# Mutating a helical minibinder against a bacterial nucleotidyltransferase domain protein

The target is a bacterial polymerase beta nucleotidyltransferase domain-containing protein, or possibly one domain of it.

Target sequence: MKKLDEIKHVFEQVGGVRLAYLFGSQASGQTGPLSDYDFAVYLGGKDRKKNFEKKIEIQNKISQVLKTNNVDVAVLNEIDEPEFKYSVITEGKLIFEKEPYKMLVEPAILNQYFDFHESLRKYNLTSA

The site is mostly helical and mixes aliphatic, aromatic and polar side chains. The binder, 64 residues long, lays two helices against it.

Starting binder: SDEEEEIRELAEENLKNTKKREKELEEIIKEEIKSGADPEIIKYIRKLLKLARKALKNLKKILQ

Predicted complex (target, then binder):
Amino acid sequence: MKKLDEIKHVFEQVGGVRLAYLFGSQASGQTGPLSDYDFAVYLGGKDRKKNFEKKIEIQNKISQVLKTNNVDVAVLNEIDEPEFKYSVITEGKLIFEKEPYKMLVEPAILNQYFDFHESLRKYNLTSA
Amino acid sequence: SDEEEEIRELAEENLKNTKKREKELEEIIKEEIKSGADPEIIKYIRKLLKLARKALKNLKKILQ
């Protein structure tokens, strides 16, 4: 990915970013002139309004670095979609970490993913 | 510090949940092998088990 060091610096400057992943087409290498840049972040704060403001700040700063408006930032703290979060940590690329948050956050996401699939499996068994 | 205490509390909770997950994945693998499940399903579950075991090792380091 172009300008990776400048993007890492954005996460340092904003503050309160515990993890950042690149995912989607830029992580897979399937890029074209209209490709989106998809980032997922795990933030330290619990205030949804402040988290939204950080999301927008990150989007704006990365858009300036990459010279494109095709930048999306997802806040993992506020997403209740286990399959999405699983795909980010397993198929994405971790590009920024405050230690030891990878080792804390990823197991929790894996456990949520497993619990989600176990609930679906049990439902199918009981409904059969 | 407050952050160090938060990290420790999260690590303890994740350790408990991940130990439970490891045991459940071990039982599921046995069941799926017995039932002759698709090798790709078994491979997928083994990947989840490997990730759980790696997580246990790392979480124990945080708590030492």
């Amino acid at each position: 990915m172009k300008k990776l060091d400048e993007i890492k610096h954005v996460f340092e400057q904003v503050g309160g970013v515990r993890l950042a992943y690149l995912f989607g087409s830029q992580a897979s290498g399937q890029t074209g002139p209209l490709s989106d840049y998809d980032f997922a972040v795990y933030l330290g704060g619990k205030d949804r309004k402040k988290n939204f403001e950080k999301k927008i700040e990150i989007q704006n700063k990365i858009s300036q670095v990459l010279k494109t408006n095709n930048v999306d930032v997802a806040v993992l703290n506020e997403i209740d979609e286990p399959e999405f979060k699983y795909s980010v940590i397993t198929e994405g690329k971790l590009i920024f970490e405050k230690e030891p948050y990878k080792m804390l956050v990823e197991p929790a996401i894996l456990n949520q993913y497993f619990d989600f699939h176990e609930s679906l499996r049990k439902y199918n068994l009981t409904s059969a | 510090s407050d952050e160090e205490e938060e990290i420790r509390e999260l690590a303890e909770e994740n350790l408990k949940n991940t130990k439970k997950r490891e045991k459940e994945l071990e039982e599921i693998i046995k069941e799926e092998i017995k039932s002759g499940a698709d090798p790709e399903i078994i491979k997928y579950i083994r990947k989840l088990l490997k990730l759980a075991r790696k997580a246990l090792k790392n979480l124990k380091k945080i708590l030492q």

Binder helix 1 runs from target Arg18 and Lys98, past Leu104 and Asn111, to Phe114. Helix 2 returns along target Tyr113, Tyr86, Leu110, Pro107 and Met103.

All structures and effects on binding here are a prediction model's plausible estimates, not measurements. Each round mutates the best design so far, called the reference, and is compared with it.

## Round 1: N17E and T18A

For binding, N17E with T18A is predicted to be detrimental. Binder Thr18 hydrogen-bonds to target Asn111, and alanine lacks the hydroxyl to do so. The new Glu17 also brings negative charge near target Asp115. Either change could account for the loss.

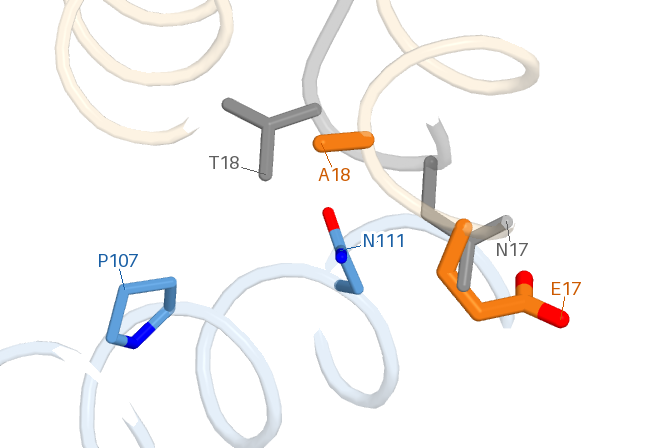
T18A and N17E near target Pro107 and Asn111, with old side chains gray, new ones orange and target residues blue. Each close-up shows one of several predicted models, with close polar atoms joined by dashes; the description keeps to bonds found in a majority of the models.

## Round 2: T18V and L51M

The binder bearing T18V and L51M is expected to engage the target less tightly than the reference. Valine keeps threonine's shape but loses the hydrogen bond to target Asn111, a likely cost. Binder Met51 keeps target Leu110 and reaches Tyr86, while binder Leu48 loses that ring.

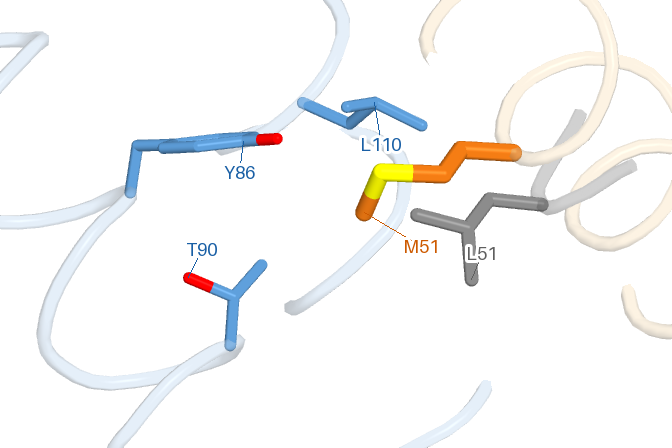
L51M with target Tyr86, Thr90 and Leu110.

## Round 3: I28S and Y44I

If I28S and Y44I are made, modelled binding worsens. Binder Ile28 rests against target Phe114, and binder Tyr44 both touches and hydrogen-bonds to target Tyr113. Neither replacement holds a lasting contact, probably because both are too short.

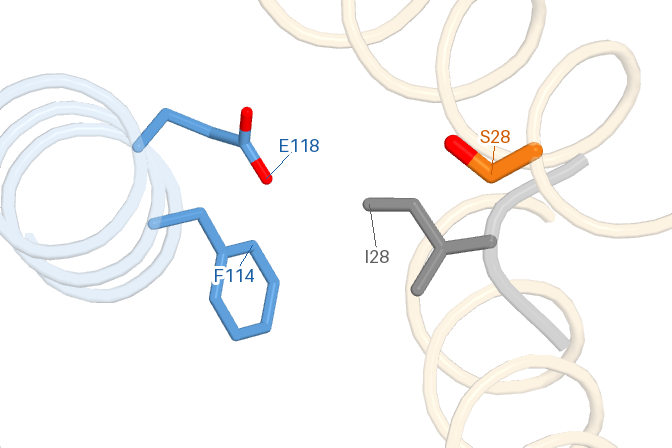
I28S with target Phe114 and Glu118.

## Round 4: I7L

I7L is predicted to be severely detrimental. Binder Ile7 nestles among target Pro100, Tyr101 and Leu104, and with leucine the binder cannot be placed reliably. Size and hydrophobicity hardly change, so the fit seems to depend on where the side chain branches.

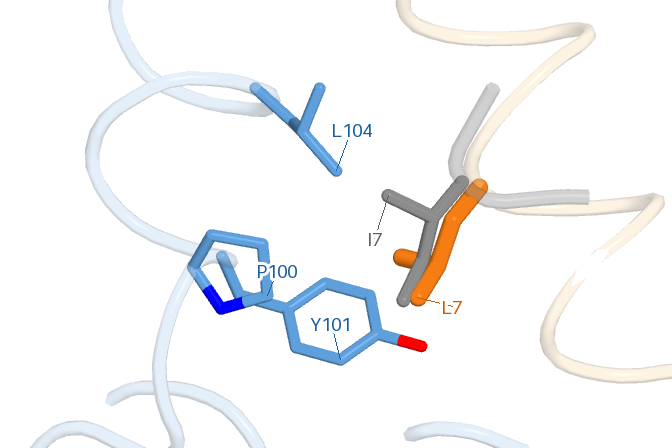
I7L with target Pro100, Tyr101 and Leu104.

## Round 5: I7V and N17L

With I7V and N17L, the computed grip is far weaker than the reference's, and no dependable complex emerges. Valine branches like isoleucine but may underfill the space by target Leu104. Binder Asn17 only grazes target Asn111, so suspicion falls on position 7, though the pair cannot be separated.

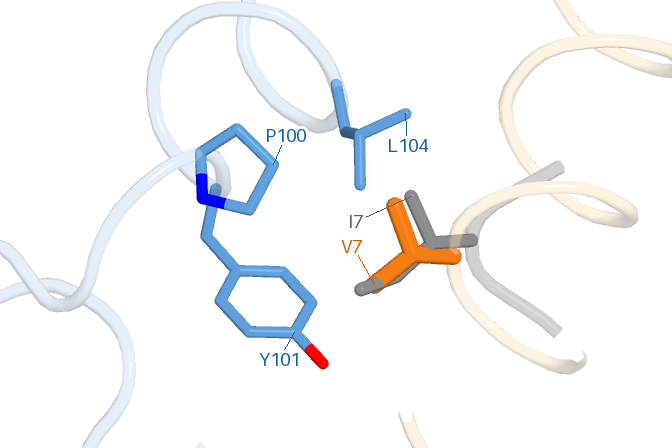
I7V with target Pro100, Tyr101 and Leu104.

## Round 6: L10F and I28M

Making L10F and I28M is expected to worsen binding greatly. In the reference, binder Leu10 brushes target Leu104 and binder Ile28 leans on target Phe114. The mutant's placement is too uncertain for contacts to explain the loss.

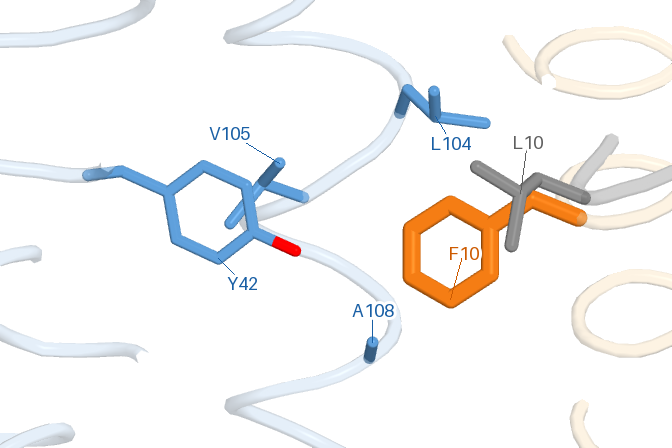
L10F with target Tyr42, Leu104, Val105 and Ala108.

## Round 7: E6R and Y44L

E6R with Y44L is strongly detrimental to predicted binding, leaving no trustworthy arrangement to inspect. Binder Glu6 forms a salt bridge with target Arg18, which arginine would presumably repel. Leucine, meanwhile, cannot supply binder Tyr44's hydrogen bond to target Tyr113.

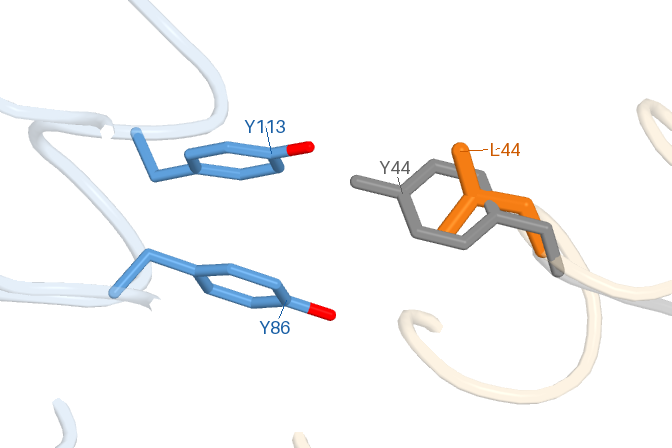
Y44L with target Tyr86 and Tyr113.

## Round 8: A11M

The A11M binder is predicted to hold the target much less tightly than the reference. Binder Ala11 just reaches target Leu104, and the mutant has no convincing docked position. A light contact need not mean spare room: methionine may wedge the surfaces apart.

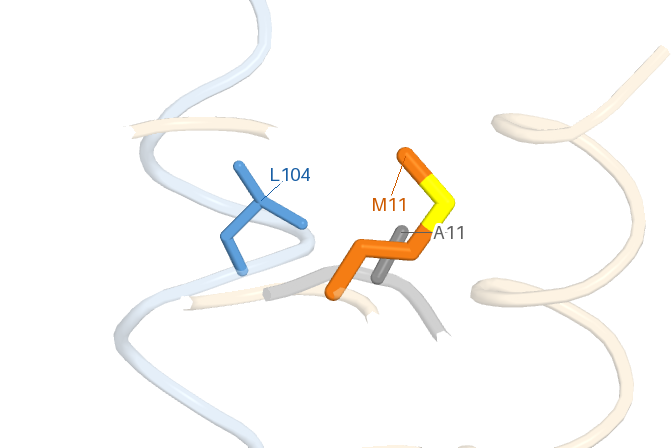
A11M with target Leu104.

## Round 9: E3N and K47L

If E3N and K47L are made, the binder is expected to bind worse. Binder Glu3 has a salt bridge to target Lys98 and a hydrogen bond to Tyr101; uncharged asparagine trades these for a hydrogen bond to target Arg18. Binder position 47 loses its faint touch on target Tyr86, and binder Tyr44 and Leu48 also disengage. New contacts from binder Glu6 and Leu10 apparently do not compensate.

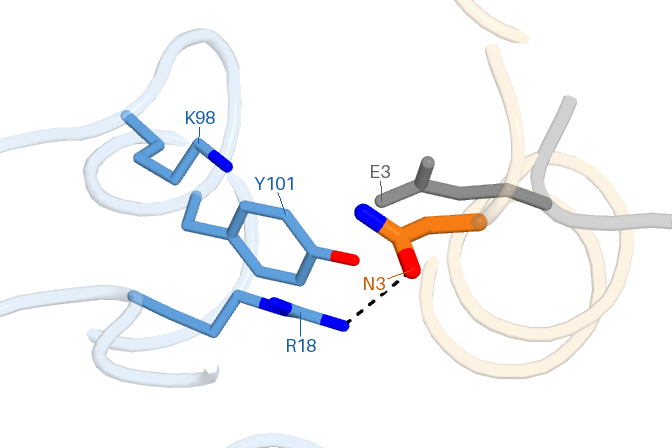
E3N with target Arg18, Lys98 and Tyr101.

## Round 10: T18A and N58T

In the model, T18A with N58T is detrimental to binding. The hydrogen bond to target Asn111 disappears again, and binder Thr58 only skims target Met103, where asparagine sat snugly. The whole binder shifts, parting its Leu25 from target Phe114, so the cost may be widely spread.

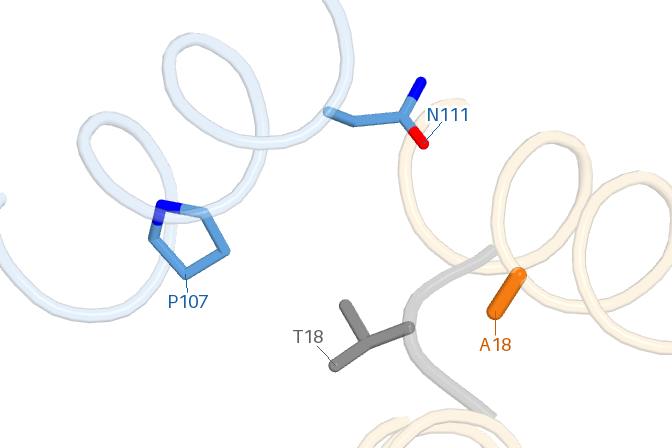
T18A with target Pro107 and Asn111.

## Round 11: I28L and I62V

The binder carrying I28L and I62V is computed to engage less tightly than the reference. Its Leu28 fails to hold target Phe114, and its shorter Val62 keeps target Met103 but loses Pro100 and Leu104. This lost packing seems to outweigh gains at binder Leu51 and Ala52.

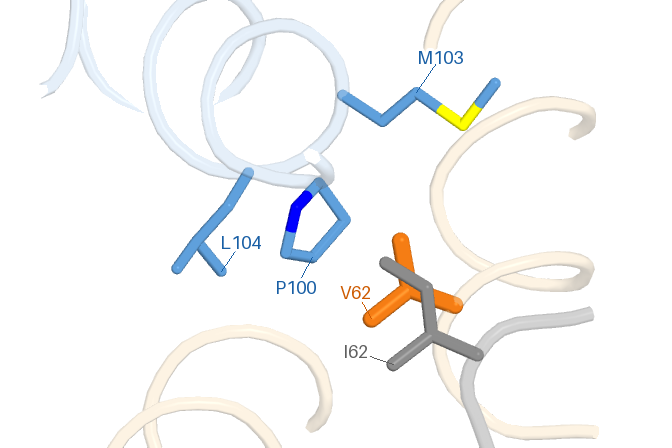
I62V with target Pro100, Met103 and Leu104.

## Round 12: E24D

With E24D, the binder is predicted to bind about equally well. Both acids lie against target Phe114. Binder Arg21 exchanges its salt bridge to target Asp115 for contacts with Leu110 and Asn111, apparently an even trade. The starting design remains the reference.

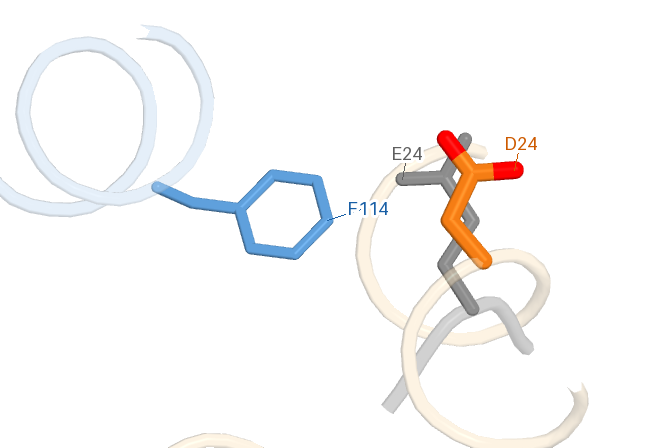
E24D with target Phe114.

## Round 13: A55G

A55G is beneficial for modelled binding. Binder Ala55 presses on target Pro107, which glycine scarcely meets, but binder Leu10 and Leu59 now settle against target Leu104. Glycine usually costs helix stability, yet removing the methyl may let the surfaces fit more closely. A55G is carried forward.

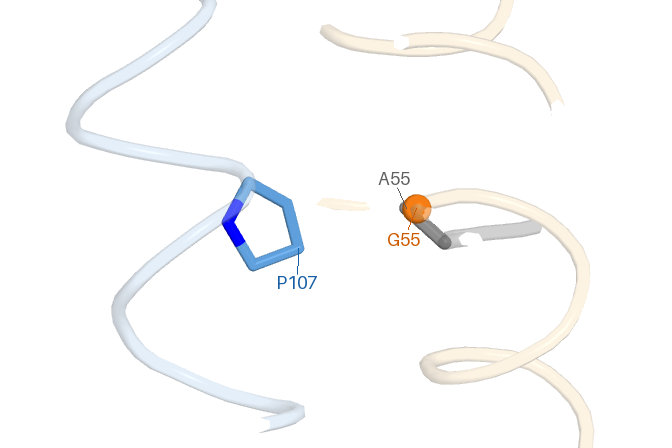
A55G with target Pro107.

## Round 14: N14E and N58D

The binder bearing N14E and N58D is predicted to engage more tightly than the reference. Binder Asn14 hydrogen-bonds to the backbone of target Leu104; the longer glutamate instead lies on target Ala108 and bonds to Asn111. Binder Asp58 keeps the contact with target Met103.

The new contacts plausibly outweigh the loss of binder Glu6's salt bridge and the approach of binder Lys54 to the like-charged target Lys102. Neither mutation is tested alone, and both are kept.

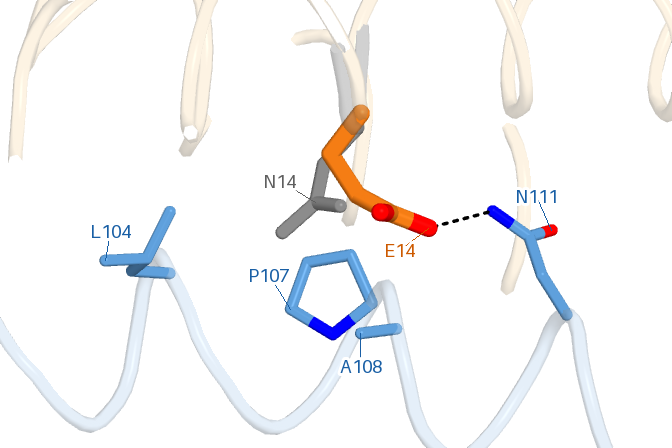
N14E with target Leu104, Pro107, Ala108 and Asn111.

## Round 15: N17I and R21N

If N17I and R21N are made, expected binding improves. Binder Ile17 packs against target Asn111, which asparagine only grazed. Binder Asn21 gives up arginine's salt bridge to target Asp115, but stays on Phe114 and hydrogen-bonds to Asn111, as the backbone of binder Glu14 now does too. Surrounding this target amide probably explains the pair's gain, and both join the reference.

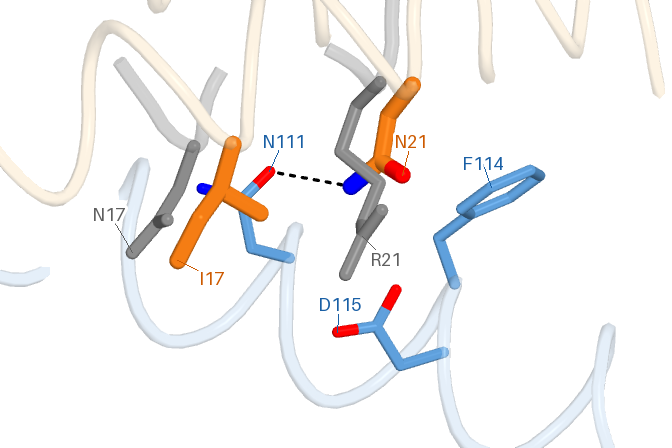
R21N and N17I with target Asn111, Phe114 and Asp115.

## Round 16: I17Y and I62Y

I17Y with I62Y is computed to be detrimental to binding. Binder Tyr17 leaves target Asn111 for a hydrogen bond to Asp115. Binder Tyr62 keeps target Pro100 and Met103 but loses Leu104, as does binder Leu59. The rings may be too bulky for the isoleucines' places.

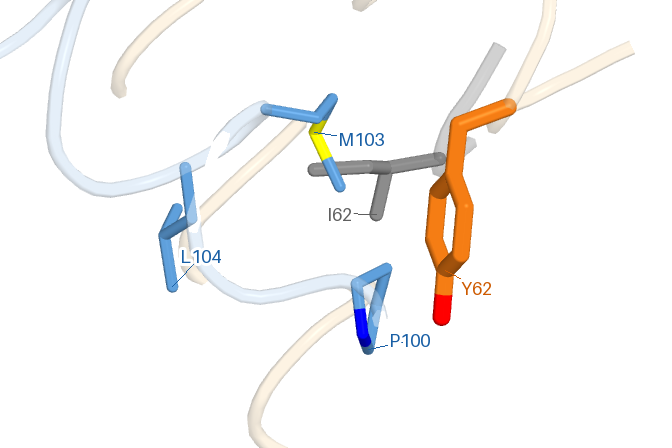
I62Y with target Pro100, Met103 and Leu104.

## Round 17: L10F and D58E

With L10F and D58E, the binder is modelled as holding less tightly than the reference. Its Phe10 keeps target Leu104 and adds Ala108, while its Glu58 stays on target Met103. The contacts do not explain the decline.

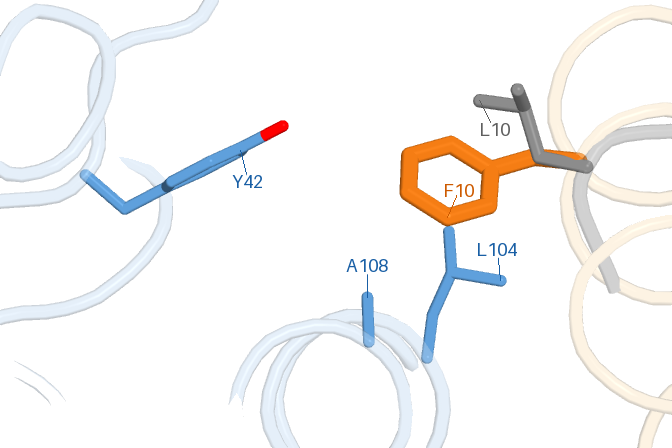
L10F with target Tyr42, Leu104 and Ala108.

## Round 18: E4R

Making E4R leaves predicted binding about the same. Neither side chain has a persistent target contact, which is presumably why charge reversal is tolerated. The reference stands.

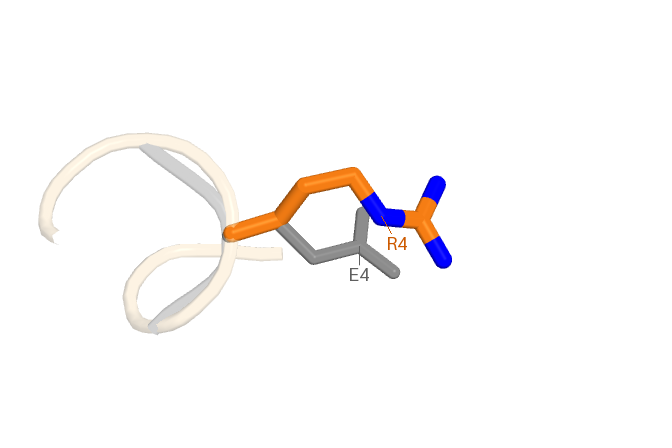
E4R, with no target residue near enough to draw.

## Round 19: Y44F and I45H

For binding, Y44F with I45H is expected to be roughly neutral. Binder Phe44 loses the hydrogen bond to target Tyr113 but packs against it and His117, suggesting that the ring matters more than the hydroxyl. Binder position 45 stays off the interface. Neither mutation is kept.

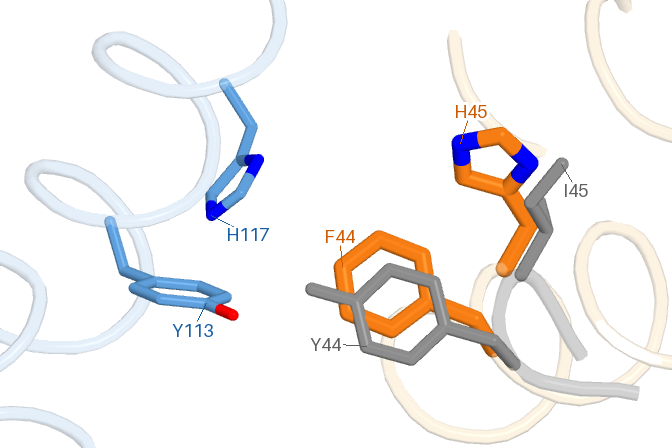
Y44F and I45H with target Tyr113 and His117.

## The resulting design

The best design comes from round 15 and carries N14E, N17I, R21N, A55G and N58D. It is predicted to bind far better than the start, with a confidently modelled interface.

Final binder: SDEEEEIRELAEEELKITKKNEKELEEIIKEEIKSGADPEIIKYIRKLLKLARKGLKDLKKILQ

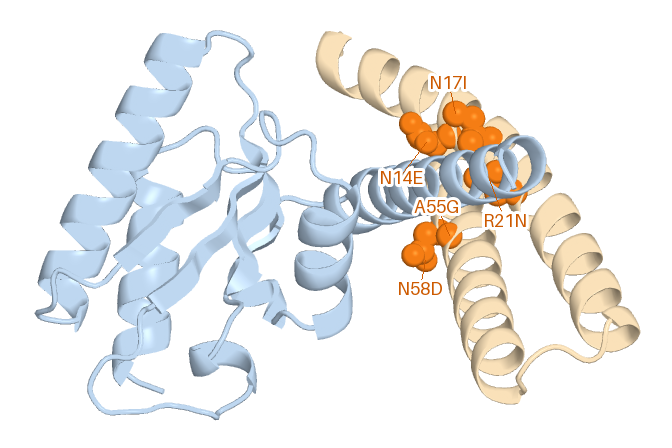
The final complex, with the target pale blue, the binder pale orange and side chains that differ from the start as orange spheres.

## What this target wants from a binder

The predictions favor a precise hydrophobic fit around target Pro100, Leu104 and Pro107: isoleucine at binder positions 7 and 62, leucine at 10 and 59, alanine at 11 and glycine at 55. Around target Asn111, they favor hydrogen bonds from binder Glu14, Thr18 and Asn21, with Ile17 packed alongside.

At one end of the site, the favored binder sets Ile28 against target Phe114 and an aromatic residue at position 44 against target Tyr113. At the other, binder Glu3 pairs with target Lys98. The salt bridges to target Arg18 and Asp115 appear dispensable.

The predictions argue most clearly against reshaping binder Ile7 or enlarging Ala11. They also disfavor removing the binder's Thr18 hydroxyl, replacing Ile28, or putting rings at positions 10, 17 and 62, though these lessons rest on paired mutations and are less certain.